User: The target is a bacterial PemK/MazF family toxin from a type II toxin-antitoxin system: MTTEPGQVYLVDLGLAAKIRPMVVVSRKDANAPRALAVCAPMTTASRGSRYEIPVGRPGFLREQSFVNLQGLQSIQYHELKRMIGRLPDKEMQEVRRGLEWVFGLAGAKA

The starting antibody Fv is: VH: QVQLVQSGAEVKKPGSSVKVSCKASGGTFTKSDAHWVRQAPGQGLEWIGRIYPKDDETNYNQKFKGRATITADKSTSTAYMELSSLRSEDTAVYYCARDPEYVANFLPYWGQGTLVTVSS VL: QIQLTQSPSSLSASVGDRVTITCSASSSVPNIYWYQQKPGKAPKAWIYYTSDLASGVPSRFSGSGSGTDYTLTISSLQPEDFATYYCQQRNEHSLTFGGGTKVEIK

This is the structural model for those sequences.
Amino acid sequence: MTTEPGQVYLVDLGLAAKIRPMVVVSRKDANAPRALAVCAPMTTASRGSRYEIPVGRPGFLREQSFVNLQGLQSIQYHELKRMIGRLPDKEMQEVRRGLEWVFGLAGAKA
Amino acid sequence: QVQLVQSGAEVKKPGSSVKVSCKASGGTFTKSDAHWVRQAPGQGLEWIGRIYPKDDETNYNQKFKGRATITADKSTSTAYMELSSLRSEDTAVYYCARDPEYVANFLPYWGQGTLVTVSS
Amino acid sequence: QIQLTQSPSSLSASVGDRVTITCSASSSVPNIYWYQQKPGKAPKAWIYYTSDLASGVPSRFSGSGSGTDYTLTISSLQPEDFATYYCQQRNEHSLTFGGGTKVEIK
């Protein structure tokens, strides 16, 4: 299995009976050394922070949605089976800019 | 758990209109789409259209554009489908159905159906 | 608009038979959803996300496929499985159903 950034899957994280949409943010790599992808959860609940990246209302979701970069985690490939859609490249550029800021990378503005 | 109760059967003449209602209970009426699907006798399921009650956004199967009107009344948690210029081919069971909250993929909740008979 | 073609349109089978129903999409879709309908009743959600059985659906049912080609399989047909099965997809704003497959007792 090779994941691509922007793919959105429904993932059961074992929390409080809620299955969440999660967007793949890690690079495509056909030779990845582990069966893991780095993902961020999507939410409709924004606290207005720089961690929540607005991504509009994708056609596969009902409401204005945000990518919550504070919720980054690795997800096993076997949990990435219920793909529901993909975020457009424009929105993924904003997600990547948000990640640069989250990690304090030289290109990000303080 | 969402429950959907539809209005009763109707007999109509060609050229007239019919308006079918679908009252929802359980869940949150404004947080998912209301869909309308029909089934002519001995035939398959045919999607007519949908409405998102929160903002009244609608989409229709192109076959029904100009004849079908889907509306929602948030105060009564009721969706409506009106079909105008009825023909004998419009004789069918009309179902309302609702998708899950947030993720818009499939239809887990169905009403009991409303038989509309169009005859002279 | 994506069209779904089910095959066969009907079939006759005996209790205990293995039954396979196909659903072909005119273009690639991420998932197919299946409904069971018995005469005089509303459809019931049966399989969602291609392979996940709805609550109460017996394990003799399975779903599979990807891209444009999907199947519903009943490993050992039971008397209560005689019904019509519909596939469904949603691409952005529109929703379509396959033409249905009627499973009848032989």

How does it sit?

Reply: Heavy-chain Asp33 and Asp99 form salt bridges with target loop residue Arg62, while heavy-chain Tyr102 lies against target Pro21, Thr44, Leu61 and Glu63. The light chain covers the target's Arg82–Ile84 strand. Numbering is sequential along each chain. All structures and binding effects here come from a prediction model, not from experiments.

User: What do heavy-chain Tyr102→Phe and light-chain Arg90→Tyr do?

Reply: This mutant ranks worse than the start, which remains the parent, meaning the best design so far. Phenylalanine lacks the hydroxyl that hydrogen-bonds to target Ser65, while light-chain Tyr90 removes a positive charge near target Arg62. The pose is uncertain, so the new contacts are unknown.

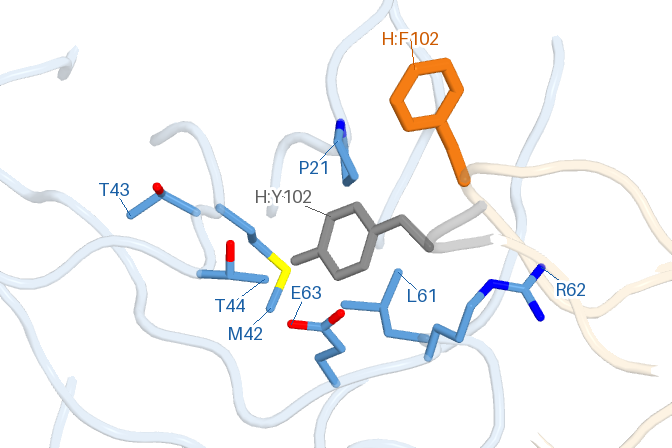
Heavy-chain Tyr102→Phe (old gray, new orange) near target Pro21, Thr44 and Leu61–Glu63 (blue). Only one of the repeated predictions is pictured each time, with dashes for its possible hydrogen bonds; the text goes by what most predictions agree on, which may be fewer bonds.

User: And heavy-chain Asp33→Ser with Tyr102→Phe?

Reply: It is predicted to bind worse. No reliable pose emerges, but serine cannot keep the salt bridge to target Arg62.

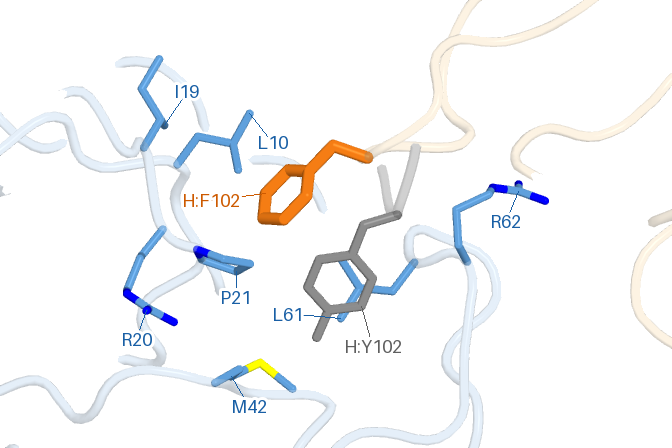
Heavy-chain Tyr102→Phe near target Leu10, Pro21 and Arg62.

User: Heavy-chain Tyr102→Phe with light-chain Pro30→Ala?

Reply: It comes out behind in the prediction. The parent's proline rests on target Met83; the mutant cannot be placed confidently. Heavy-chain Phe102 is the common suspect so far, though it has not been tested alone.

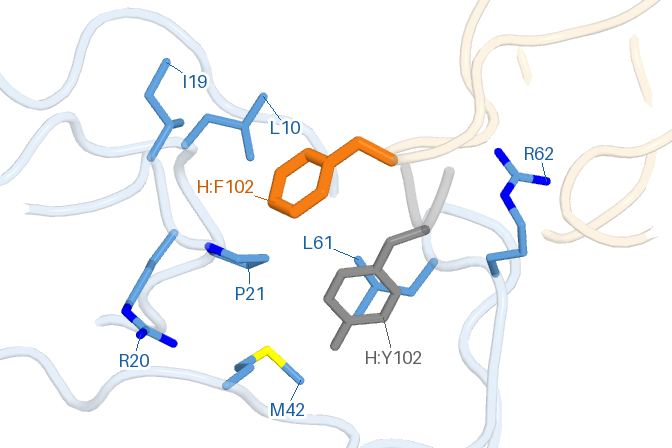
Heavy-chain Tyr102→Phe near target Ile19, Pro21 and Leu61.

User: What about heavy-chain Glu57→Ala and Tyr102→Leu?

Reply: This mutant ranks better and becomes the parent. Alanine gives up a salt bridge to target Arg57, and leucine trades tyrosine's contacts for hydrophobic packing against target Leu10. The backbones of heavy-chain Pro100, Glu101 and Val103 now hydrogen-bond to target Arg62, suggesting that the resettled loop outweighs those losses.

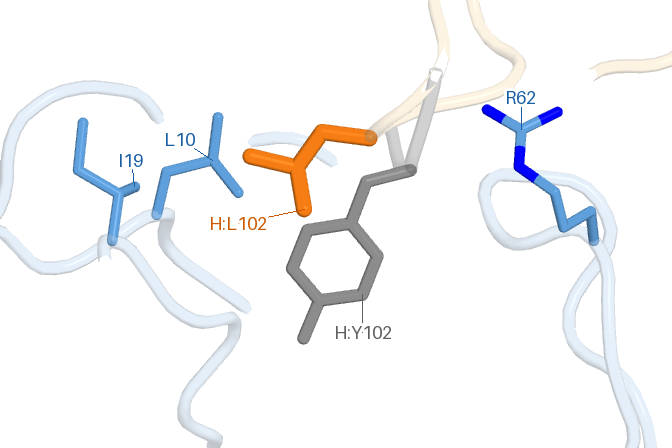
Heavy-chain Tyr102→Leu near target Leu10, Ile19 and Arg62, with the old binder overlaid on the new pose.

User: Heavy-chain Leu102→Gly and Asn105→Leu, with light-chain Ser94→Pro?

Reply: It is predicted to bind far better, and all three carry forward. Glycine exchanges the target Leu10 contact for a backbone hydrogen bond to target Arg62. Heavy-chain Leu105 loses asparagine's bond to the target Ile84 backbone but extends its packing from target Phe60 to Leu61 and Arg62, plausibly a snugger fit along that loop. Light-chain position 94 makes no lasting contact either way. Individual contributions cannot be separated.

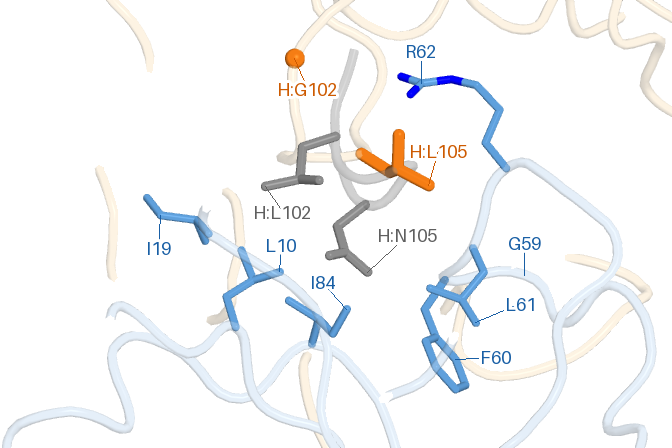
Heavy-chain Asn105→Leu and Leu102→Gly near target Leu10, Phe60–Arg62 and Ile84.

User: Light-chain Pro30→Ala and Tyr49→Phe?

Reply: The pair is superior by the score and gives the new parent. Alanine keeps proline's contacts with target Met83 and Gly85; phenylalanine stays against target Arg82 but leaves Ile84. Light-chain Asn91 shifts from target Phe60 to Arg86. These changes do not clearly explain the gain.

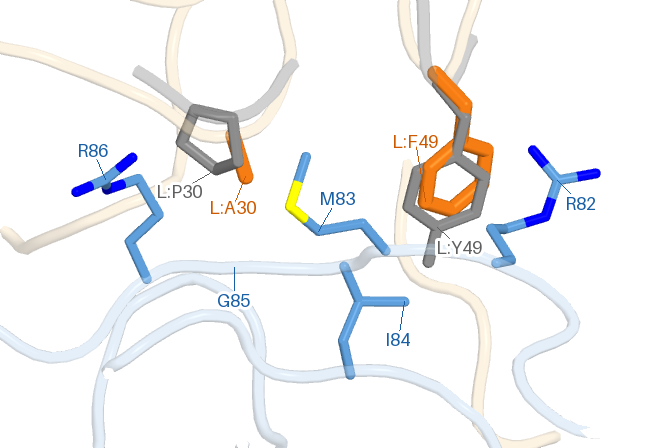
Light-chain Pro30→Ala and Tyr49→Phe along target Arg82–Arg86.

User: How about light-chain Phe49→Arg and Arg90→Pro?

Reply: This ranks far worse, with no dependable pose. The new arginine may repel target Arg82, where phenylalanine packed. Proline lacks a backbone NH and could disrupt the hydrogen bonds from light-chain Arg90 to the target backbone at Gly59 and Phe60.

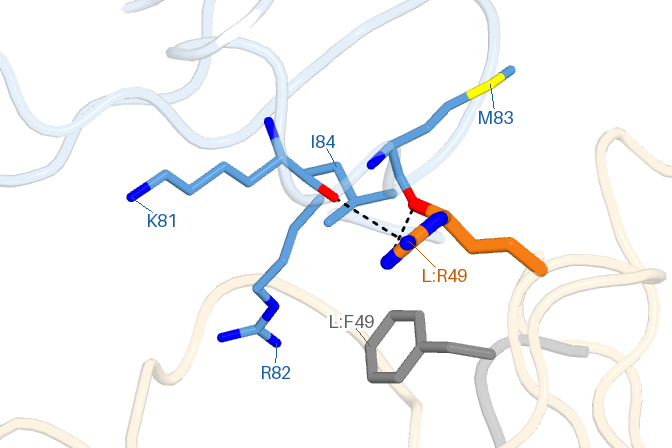
Light-chain Phe49→Arg near target Lys81–Ile84.

User: Heavy-chain Asp99→Trp with light-chain Val29→Asp and Leu95→Asn?

Reply: The mutant comes out far behind in the prediction. All three original residues only graze the target, as do the new tryptophan and asparagine. Light-chain Asp29 gains a salt bridge to target Arg86 and a hydrogen bond to Gln7, but approaches the target's negative Glu4, and light-chain Ala30 loses its packing. Added polar contacts may not repay that disturbance.

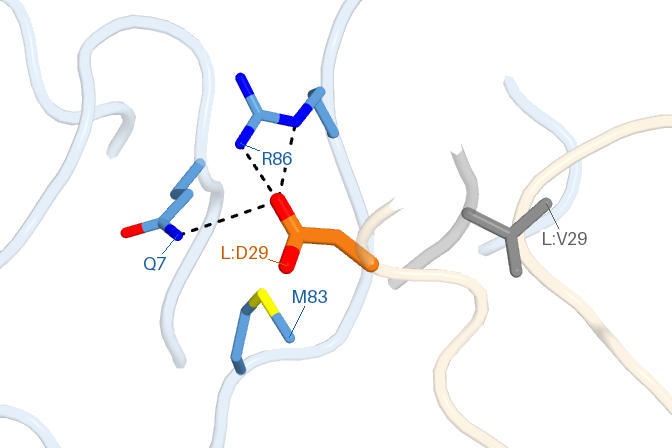
Light-chain Val29→Asp near target Gln7, Met83 and Arg86.

User: Heavy-chain Arg50→Gly and Leu105→Phe?

Reply: It is inferior by the score. Glycine removes a like charge near target Arg57, but phenylalanine sits against target Ile84 instead of Phe60–Arg62. The ring may be too bulky for leucine's place.

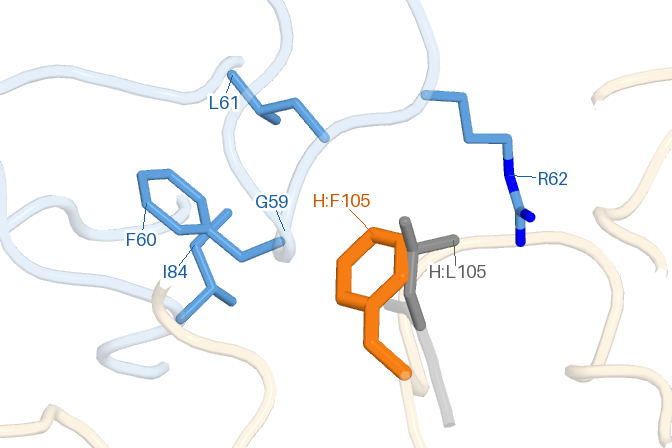
Heavy-chain Leu105→Phe near target Phe60–Arg62 and Ile84.

User: Light-chain Asn31→Ser and Tyr33→Asp?

Reply: It ranks about the same, so the parent stays. A hydrogen bond to the target Met83 backbone and a glancing contact with Ile84 disappear. New heavy-chain contacts with target Arg57 and Gly59 may compensate.

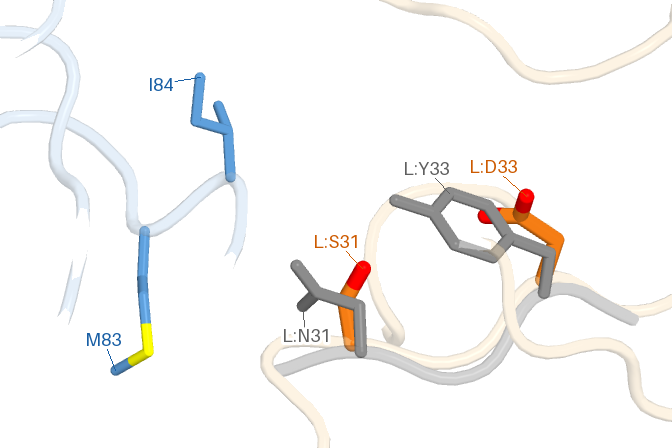
Light-chain Asn31→Ser and Tyr33→Asp near target Met83 and Ile84.

User: What do light-chain Val29→Asp and Asn91→Leu do?

Reply: The mutant is predicted to bind far worse, and its placement is unresolved. In the parent, valine brushes target Arg86, while asparagine packs there and hydrogen-bonds to its backbone. Leucine's side chain cannot make such a bond, though the aspartate may also be responsible.

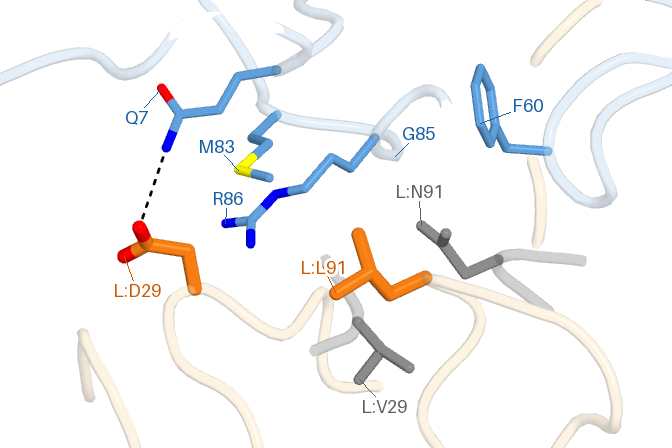
Light-chain Asn91→Leu and Val29→Asp near target Gln7, Phe60 and Arg86.

User: Heavy-chain Asp33→Trp with light-chain Ser28→Ile and Ala30→Asp?

Reply: This is far inferior by the score, without a trustworthy pose. The first two positions barely reach the target in the parent. The alanine fits against target Met83 and Gly85, where a charge may be costly to bury.

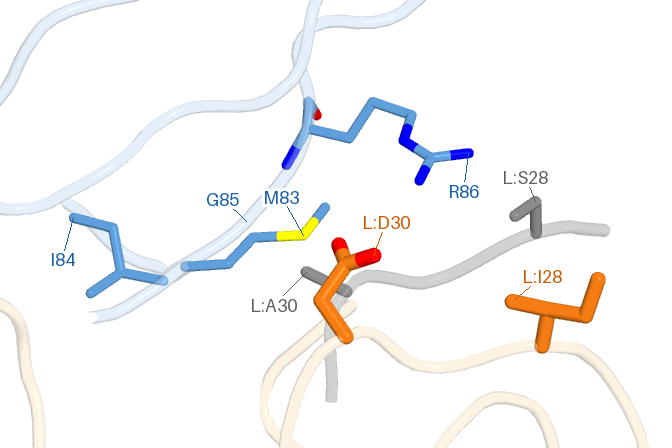
Light-chain Ala30→Asp and Ser28→Ile along target Met83–Arg86.

User: Heavy-chain Lys31→Glu and Pro100→Gln?

Reply: They come out about level in the prediction and are not kept. Heavy-chain position 31 skims target Arg62 with either charge. Glutamine retains proline's hydrogen bond to that arginine, presumably because the backbone supplies it.

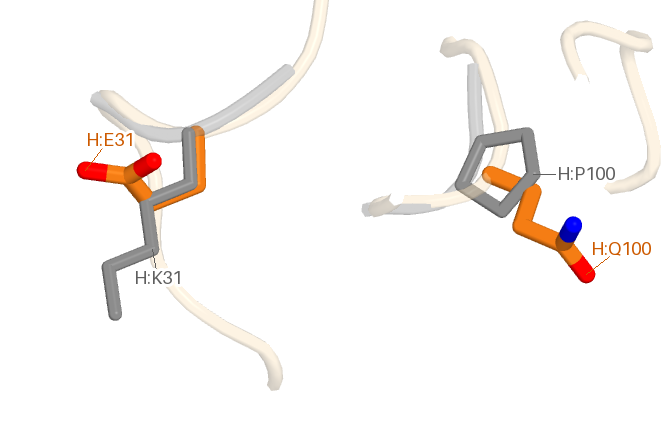
Heavy-chain Pro100→Gln and Lys31→Glu, with no target residue near enough to draw.

User: And heavy-chain Arg50→Pro with Gly102→Asn?

Reply: That ranks far worse. Proline removes the like charge near target Arg57, but asparagine loses glycine's backbone bond to target Arg62, and heavy-chain Leu105 leaves target Leu61 and Arg62. The binder loop may need glycine's flexibility, or proline may distort its own surroundings.

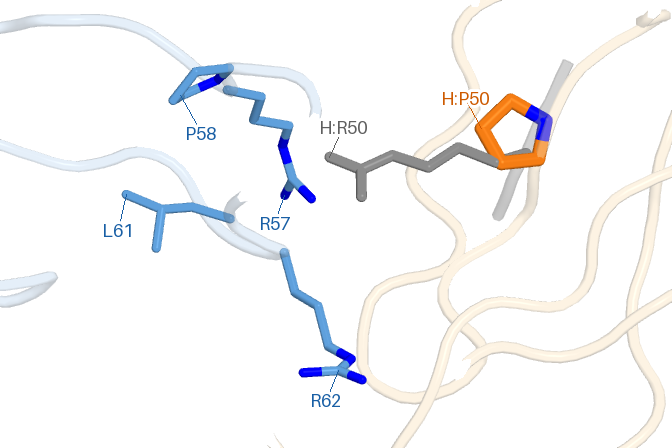
Heavy-chain Arg50→Pro near target Arg57, Pro58 and Arg62.

User: Heavy-chain Lys31→Arg and Asp33→Asn, with light-chain Phe49→Val?

Reply: It is predicted to bind far worse. Both heavy-chain positions remain marginal contacts, and valine still meets target Arg82. Light-chain Asn91 loses its packing against target Arg86, but the contacts hardly explain so large a drop.

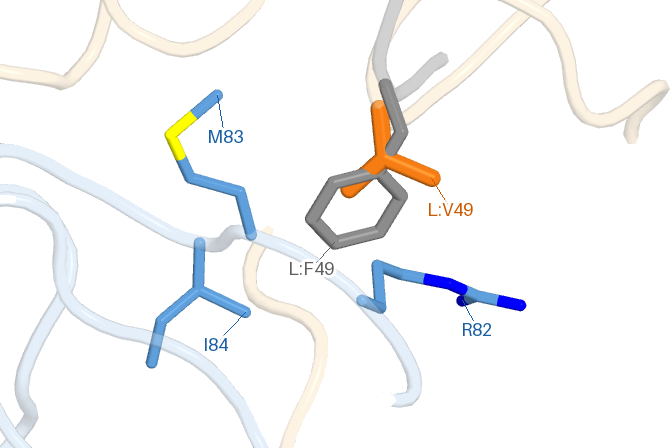
Light-chain Phe49→Val near target Arg82–Ile84.

User: Light-chain Phe49→Asp and Glu92→Val?

Reply: The pair comes out behind in the prediction. Aspartate replaces packing against target Arg82 with a salt bridge, while valine, like glutamate, only grazes the target. Heavy-chain Leu105 loses target Leu61 and Arg62, so the charge pair may be worth less than the lost packing.

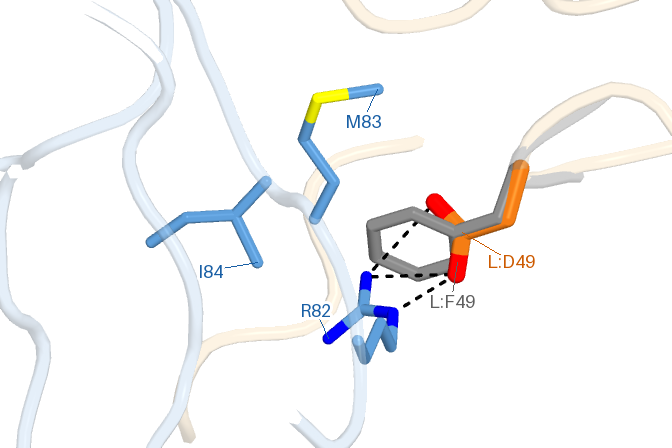
Light-chain Phe49→Asp near target Arg82–Ile84.

User: Heavy-chain Pro100→Arg and light-chain Arg90→Gly?

Reply: This mutant ranks far worse. Both positions keep their own backbone hydrogen bonds, but glycine loses the side-chain bond to target Gly59, and heavy-chain Leu105 slips from target Leu61 and Arg62 toward Ile84. A loosened fit around the target loop is a plausible cause.

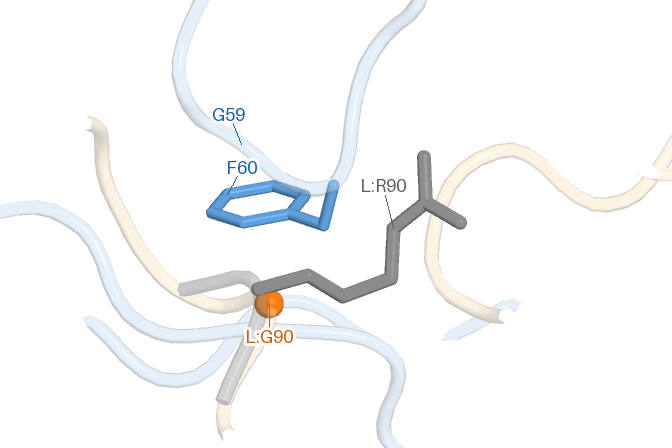
Light-chain Arg90→Gly near target Gly59 and Phe60.

User: Which design ranks best overall?

Reply: The current parent, predicted to bind far better than the start, with a confidently modelled interface. It carries heavy-chain Glu57→Ala, Tyr102→Gly and Asn105→Leu, plus light-chain Pro30→Ala, Tyr49→Phe and Ser94→Pro: VH: QVQLVQSGAEVKKPGSSVKVSCKASGGTFTKSDAHWVRQAPGQGLEWIGRIYPKDDATNYNQKFKGRATITADKSTSTAYMELSSLRSEDTAVYYCARDPEGVALFLPYWGQGTLVTVSS VL: QIQLTQSPSSLSASVGDRVTITCSASSSVANIYWYQQKPGKAPKAWIYFTSDLASGVPSRFSGSGSGTDYTLTISSLQPEDFATYYCQQRNEHPLTFGGGTKVEIK

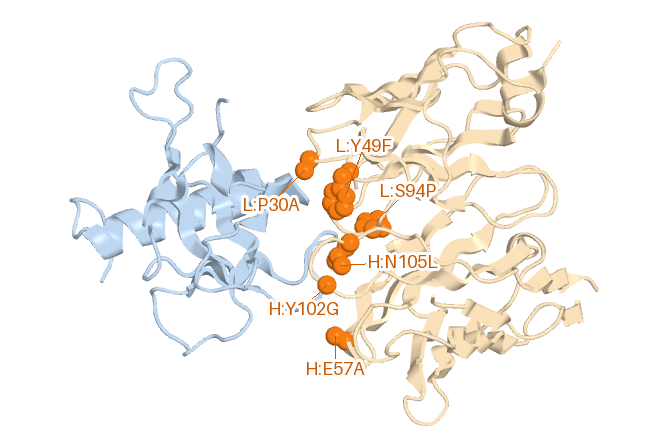
The whole complex, with the target pale blue, the binder pale orange and side chains that differ from the start as orange spheres.

User: What does this target want from a binder?

Reply: At the target's Gly59–Arg62 loop, the predictions favor backbone hydrogen bonds and close packing: glycine at heavy-chain 102, leucine at heavy-chain 105 and arginine at light-chain 90. Heavy-chain 100 bonds through its backbone and appears to tolerate glutamine.

Along the target's Arg82–Arg86 strand, they favor a small, uncharged residue at light-chain 30, phenylalanine at light-chain 49 and a hydrogen-bonding asparagine at light-chain 91.

They disfavor phenylalanine at heavy-chain 102 or 105, charges at light-chain 29, 30 or 49, and changes that pull heavy-chain Leu105 off the target loop, even when salt bridges appear elsewhere. Because the replacements come in groups, each single-position preference remains an inference.